Mutating a minibinder against the putative RNase AF_2433

The target is the putative RNase AF_2433 from Archaeoglobus fulgidus.

Target sequence: MRRERYLEKIEYIVEALSEIPERVKTPIEVSGVFYNLLTSIESAMDISAMLVKDLGGRVEDDYSNVEMLKELGIIDEELAEGLKKCNGLRNWLVHRYNRVDKELVLSSVEEVKALLLKFIQRVEDVLEKIEP

Starting binder sequence: DEEEAEEILRALIRKAEAAGPYTMLFALFDVFEEIDELEDAGEEELAEALERAFRRYLREARQ

Co-folded model of the target and the binder:
Amino acid sequence: MRRERYLEKIEYIVEALSEIPERVKTPIEVSGVFYNLLTSIESAMDISAMLVKDLGGRVEDDYSNVEMLKELGIIDEELAEGLKKCNGLRNWLVHRYNRVDKELVLSSVEEVKALLLKFIQRVEDVLEKIEP
Amino acid sequence: DEEEAEEILRALIRKAEAAGPYTMLFALFDVFEEIDELEDAGEEELAEALERAFRRYLREARQ
Repeated sequence: MRRERYLEKIEYIVEALSEIPERVKTPIEVSGVFYNLLTSIESAMDISAMLVKDLGGRVEDDYSNVEMLKELGIIDEELAEGLKKCNGLRNWLVHRYNRVDKELVLSSVEEVKALLLKFIQRVEDVLEKIEP
Repeated sequence: DEEEAEEILRALIRKAEAAGPYTMLFALFDVFEEIDELEDAGEEELAEALERAFRRYLREARQ
């Protein structure tokens, strides 16, 4: 039951990341990349909160939830710091909408994709151990 | 201002590289935080120079 909720979030992230084009040509495509990055990061933060709760931790803000996963040994320091930076980027993009442009959105795409896919693989590994 | 901005940028990039394999993600956040701090301190010309230097860096990194 709970596993299906995780898989829905994971599939969303995978699909959203796969829709990001290798080359971005139009303003509408830039907006699409922006949307897909924000929603993928948000889904990853949701997964983090779900894991904290399911592992008996106290769910708090997104930064604290990621830190808790590191403290519980679920993710290493590198992945935890990367996820925190992703969350910071999401919050920053929302608050600085009028300064966001193509170069800024595109500069982070490759690293955000790699980081989120690494997180997803780690989550899948954990779920296999917890829910046989 | 341009030379000072380049020195600041290089320091932020080195810091991001030392933090791990996600240099662009880390640098992006730190550079914009530094720009905000410079603007808050009244250093508008330096903040603009830092943004220009960072955008040049991003264009070069995309090659």

All structures and binding outcomes described here come from computation, and none has been measured.

1. What does F26V do to the starting binder, which serves as the first reference? The binder's Phe26, in helix 2, lies against the target's Glu81, Gly82 and Lys85. The mutant ranks about the same, and the reference stays. Val26 only grazes Lys85, while nearby binder residues shift their contacts, which may make up for the missing ring.

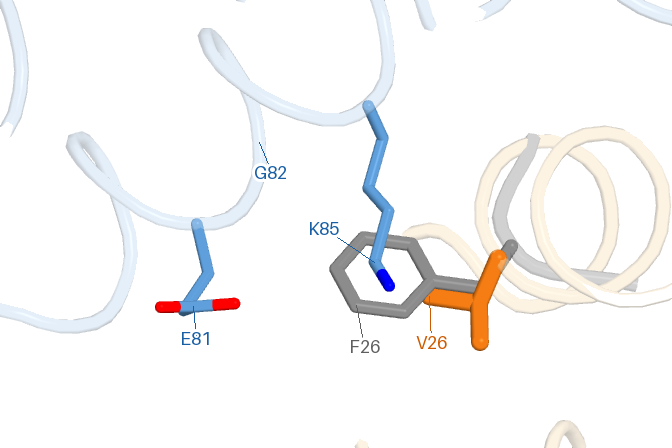
F26V beside the target's Glu81, Gly82 and Lys85, with the old side chain gray, the new one orange and target residues blue. These views use one predicted model apiece and draw its polar contacts as dashes; only those that persist from model to model count as bonds in the text.

2. How do Y22T and F32W fare together? The binder's loop residue Tyr22 rests on the target's Glu78, Glu111 and Leu115, and its Phe32 meets the target's Trp92 and Leu104. Predicted affinity falls, and both mutations are dropped. The mutant cannot be placed reliably on the target, so either the loss of one ring or the enlargement of the other could be responsible.

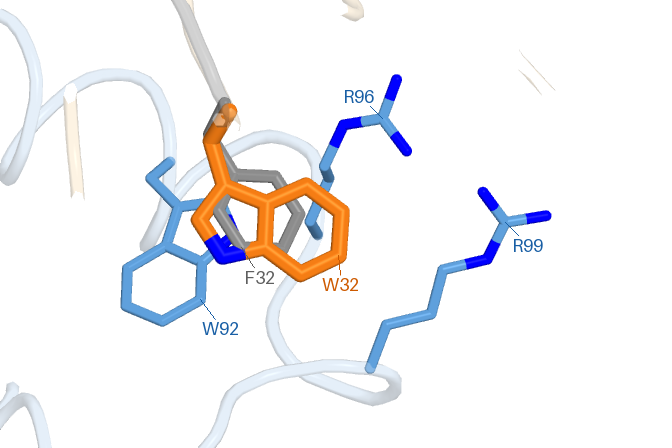
F32W near the target's Trp92, Arg96 and Arg99, with the old binder laid onto the new pose.

3. What comes of T23P, at the start of helix 2? The binder's Thr23 makes a backbone hydrogen bond to the target's Glu111. This mutant ranks slightly better and becomes the reference. Pro23, which has no amide hydrogen to donate, only brushes Glu111, while the binder's Phe54 gains contact with the target's Leu104. Proline often suits the first turn of a helix, which may offset the lost bond.

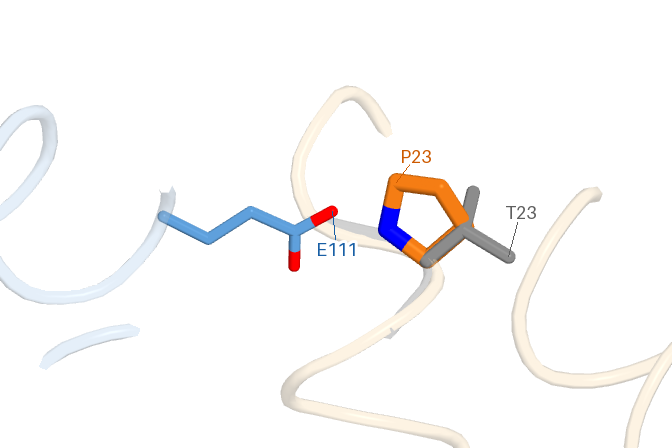
T23P beside the target's Glu111.

4. Does F29V make a difference? In helix 2, the binder's Phe29 sits against the target's Lys85 and Gly88. The modelled interaction gets far stronger, and the mutation is carried forward. Val29 touches the target's Lys85 and Leu89, and the binder's Leu25 now reaches the target's Ser108 and Val112. A likely reading is that the ring is too bulky here, and the smaller side chain lets the helix settle against a hydrophobic patch.

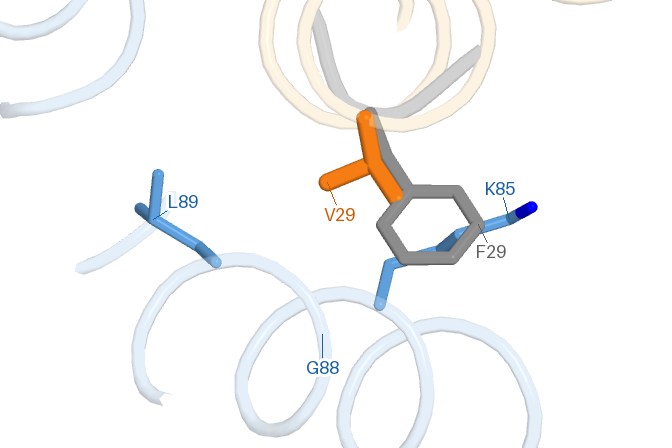
F29V with the target's Lys85, Gly88 and Leu89.

5. What about M24I? The binder's Met24 touches the target's Glu111 and hydrogen-bonds to it through the backbone. Predicted affinity rises slightly, making this mutant the reference. Ile24 keeps both interactions and adds the target's Ser107 and Ser108, although the binder's Leu25 gives up Ser108. The branched, less flexible side chain may fit this stretch of target helix more snugly.

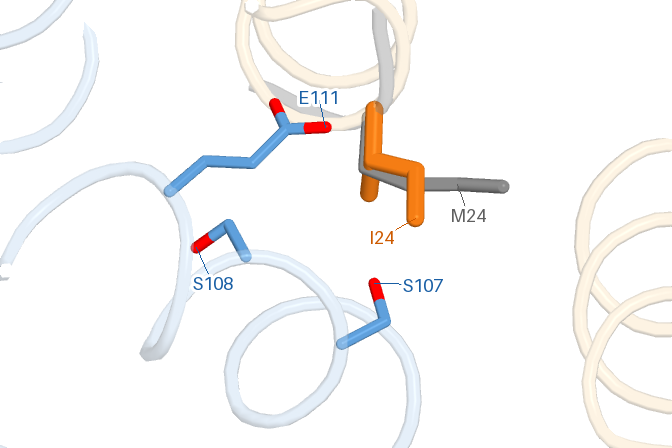
M24I with the target's Ser107, Ser108 and Glu111.

6. How does the design respond to E39Y? The binder's Glu39, in helix 2, forms salt bridges with the target's Arg96 and Arg99. The ranking hardly moves, so the reference stands. Tyr39 makes only glancing contact with Arg99. The bridges may be worth little, as is common near solvent, or new packing elsewhere, such as the binder's Leu28 on the target's Val105, may compensate.

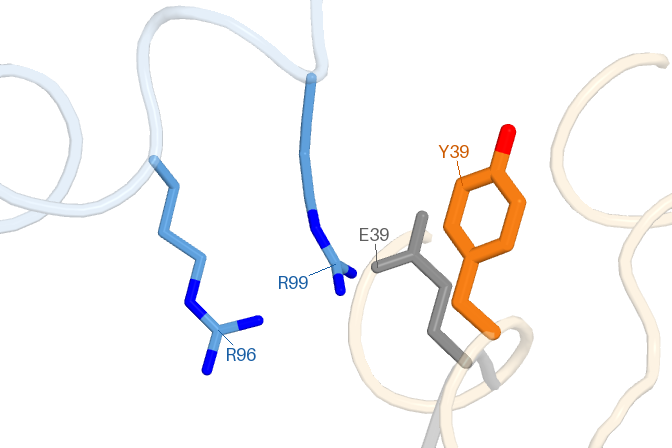
E39Y beside the target's Arg96 and Arg99.

7. What happens when F26M is paired with E51I? The binder's Phe26 covers the target's Glu81, Gly82 and Lys85, while its Glu51, in helix 3, touches the target's Leu104 and sits near the like-charged Asp101. The pair ranks worse and is set aside. Met26 keeps Glu81 and Lys85 but misses Gly82, and Ile51 merely skims the target's Arg99, Asp101 and Leu104. Thinner packing may outweigh any relief of charge repulsion, though neither mutation is tested alone.

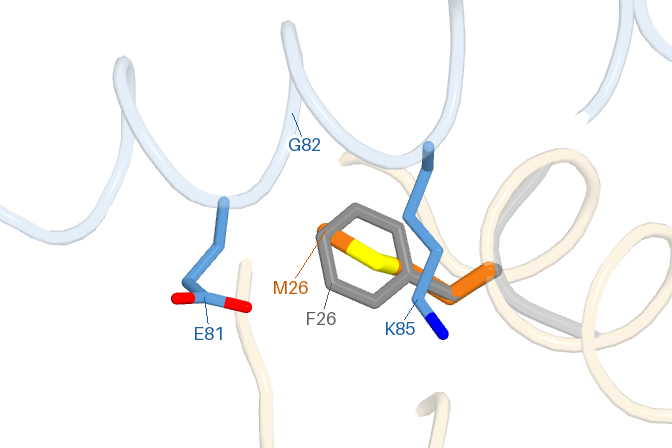
F26M with the target's Glu81, Gly82 and Lys85.

8. And F26E together with R55F? The first replaces the binder's ring on the target's Glu81, Gly82 and Lys85. The second replaces an arginine in helix 3 that bridges to the target's Asp101 and leans on Leu104. The modelled interaction gets weaker, and neither is kept. Glu26 forms a salt bridge with Lys85 but loses the ring's packing, while Phe55 touches Asp101 with no charge to offer it. Either loss could account for the result.

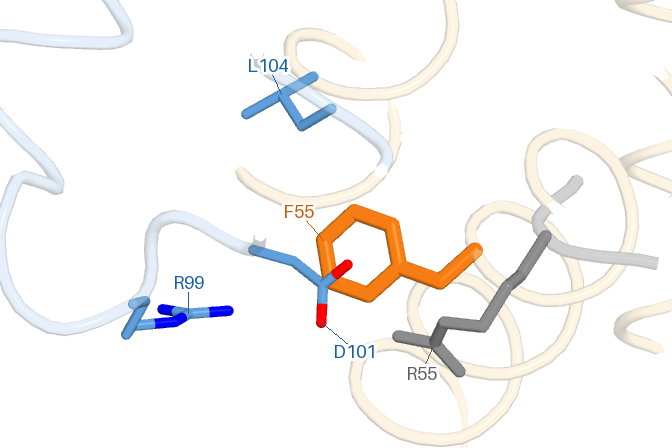
R55F with the target's Arg99, Asp101 and Leu104.

9. What does F26K do alone? Again the mutation removes the binder's ring from the target's Glu81, Gly82 and Lys85. Predicted affinity falls, leaving the reference as it is. Of those three partners, Lys26 retains only Lys85. Placing one positive charge beside another while uncovering the helix surface at Gly82 is a plausible cause.

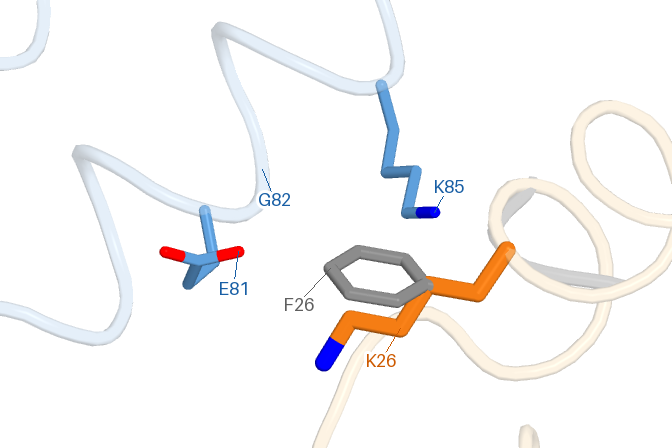
F26K with the target's Glu81, Gly82 and Lys85.

10. Where do E51I and R59P, both in helix 3, leave the design? The binder's Glu51 lies by the target's Asp101 and Leu104, and its Arg59 pairs with the target's Glu103. Predicted affinity is essentially unchanged, and the mutant is not adopted. Ile51 rests on Asp101, and Pro59 has no lasting target contact. New salt bridges from the binder's Glu48 and Arg55 to the target's Arg99 and Glu103, respectively, may cover the loss. The result hints that F26M is the costlier mutation in mutant 7.

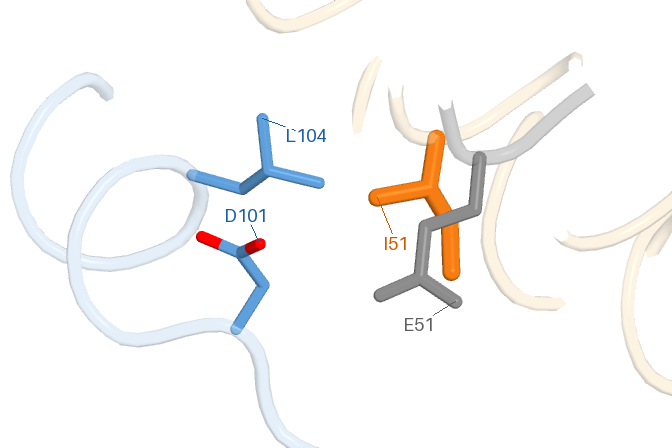
E51I beside the target's Asp101 and Leu104.

11. What follows from Y22K with R55H? In the reference, the binder's Tyr22 lies on the target's Glu111 and Leu115, and its Arg55 contacts the target's Leu104 and forms a salt bridge with Asp101. The mutant ranks far worse and is discarded. No trustworthy bound arrangement emerges, so there are no new contacts to interpret, and this pair alone cannot show which mutation matters.

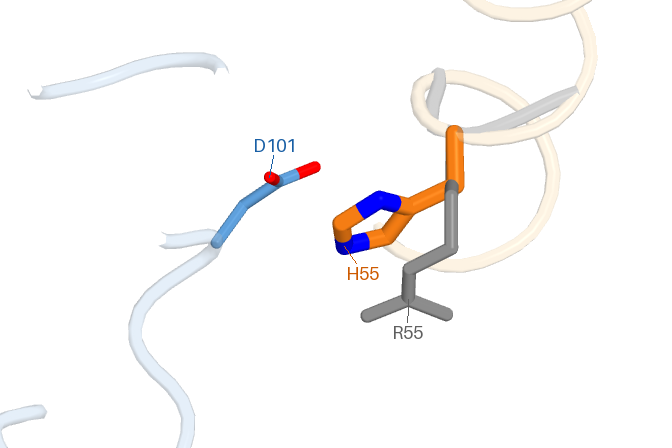
R55H near the target's Asp101, with the old binder laid onto the new pose.

12. Do D36E and L58V shift the ranking? The binder's Asp36, in helix 2, pairs with the target's Arg96, and its Leu58, in helix 3, touches the target's Leu104 and Ser107. The modelled interaction stays about level, and the reference is retained. The longer Glu36 keeps the salt bridge and reaches the target's Trp92, whereas the shorter Val58 loses Ser107. A small gain and a small loss may cancel, or both mutations may be neutral.

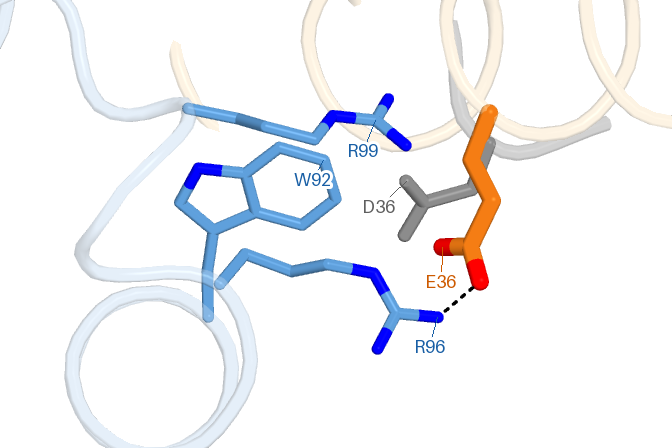
D36E with the target's Trp92, Arg96 and Arg99.

13. What does Y22K do by itself? It takes away the binder's aromatic contact with the target's Glu111 and Leu115. Predicted affinity falls steeply, so Tyr22 stays. Once more the binder has no dependable placement, which shows that this mutation is enough for a drop like that of mutant 11. Presumably the ring anchors the loop in a way that a flexible, charged lysine cannot, and its loss may also matter in mutant 2.

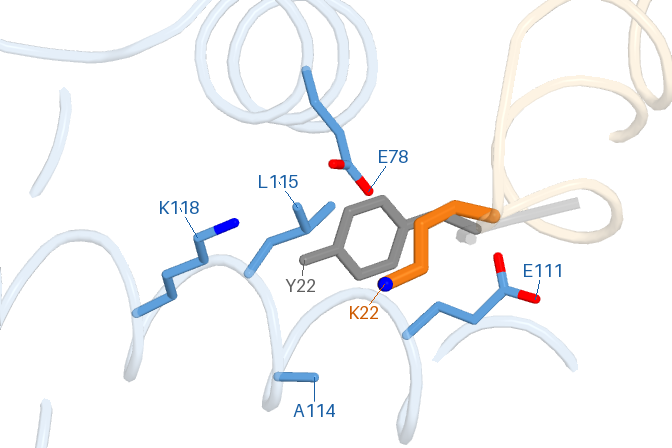
Y22K with the target's Glu78, Glu111, Ala114, Leu115 and Lys118.

14. How does P23V combine with D36E? The binder's Pro23 lightly touches the target's Glu111, and its Asp36 bridges to the target's Arg96. The combination ranks slightly better, and both mutations enter the reference. Val23 restores the backbone hydrogen bond to Glu111, Glu36 holds Arg96 while adding the target's Trp92, and the binder's Tyr22 regains the target's Glu78. Both mutations could contribute, since neither is tried in isolation.

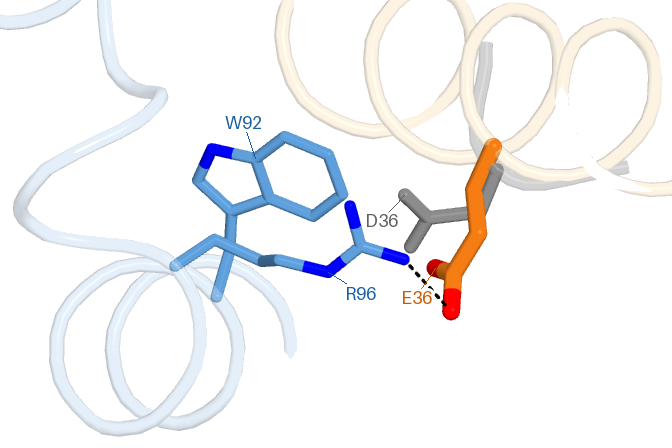
D36E beside the target's Trp92 and Arg96.

15. What is the effect of F26D? The binder's Phe26 still spans the target's Glu81, Gly82 and Lys85. The modelled interaction gets far weaker, and phenylalanine is retained. Asp26 forms a salt bridge with Lys85 but leaves the other two residues, and the binder's Pro21 and Tyr22 come away from the target's Glu78. An ion pair seems a poor substitute for nonpolar cover here, perhaps partly because Glu81 repels the new charge.

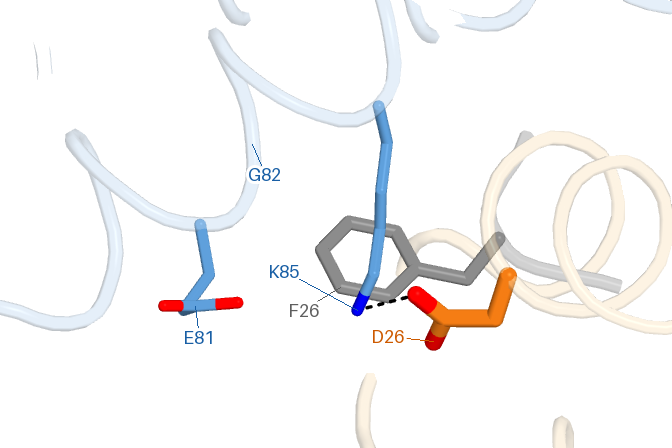
F26D with the target's Glu81, Gly82 and Lys85.

16. How do L28Y and E36Q play out in helix 2? The binder's Leu28 touches the target's Leu104, and its Glu36 lies against the target's Trp92 while pairing with Arg96. This mutant ranks far worse and is not kept. Tyr28 adds the target's Leu89, and Gln36 stays on Trp92 but trades the salt bridge for a hydrogen bond to the target's His95. The binder's Ile24 and Leu25 between them lose packing against the target's Ser108, Glu111 and Val112. The larger ring may push the helix out of position, but the lost charge could matter too.

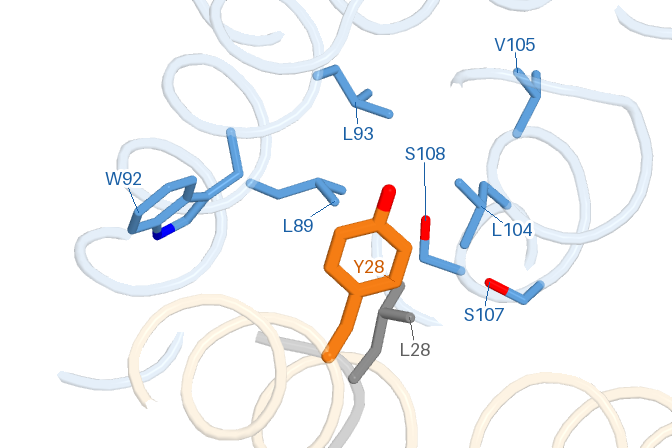
L28Y among target residues including Leu89, Trp92, Leu104 and Ser108.

The best design overall is mutant 14, which differs from the start by T23V, M24I, F29V and D36E. It ranks far better than the starting binder, with F29V the largest step, and its interface is predicted with moderate confidence.

Final binder sequence: DEEEAEEILRALIRKAEAAGPYVILFALVDVFEEIEELEDAGEEELAEALERAFRRYLREARQ

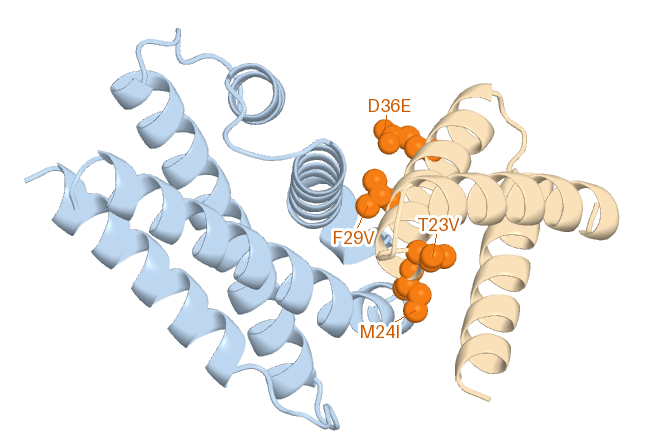
The final complex, with the target pale blue, the binder pale orange and the side chains that differ from the start shown as orange spheres.

What, then, does this target want from a binder? The predictions favor a closely fitting, nonpolar start to helix 2. The backbones of binder residues 23 to 25 hydrogen-bond to the target's Glu111, with Ile24 against the target's Ser107 and Ser108, and Leu25 against its Lys85 and Val112. At binder position 29, a compact valine facing the target's Lys85 and Leu89 is much preferred to phenylalanine. On either side, the predictions favor tyrosine at position 22, over the target's Glu111 and Leu115, and phenylalanine at 26, over its Gly82, although valine at 26 does about as well in the starting design.

Farther along, the favored design surrounds the target's Leu104 with the binder's Leu28, Phe32, Phe54 and Leu58. It also matches charges, pairing the binder's Asp30, Glu36 and Arg55 with the target's Lys85, Arg96 and Asp101, respectively. The salt bridges from binder positions 39 and 59 appear dispensable.

The predictions argue against lysine at binder position 22 and a charge of either sign at 26, even one that forms a salt bridge. Larger rings at 28 and 32, a neutral residue at 36 and replacements for Arg55 also call for caution, though each appears only alongside another mutation.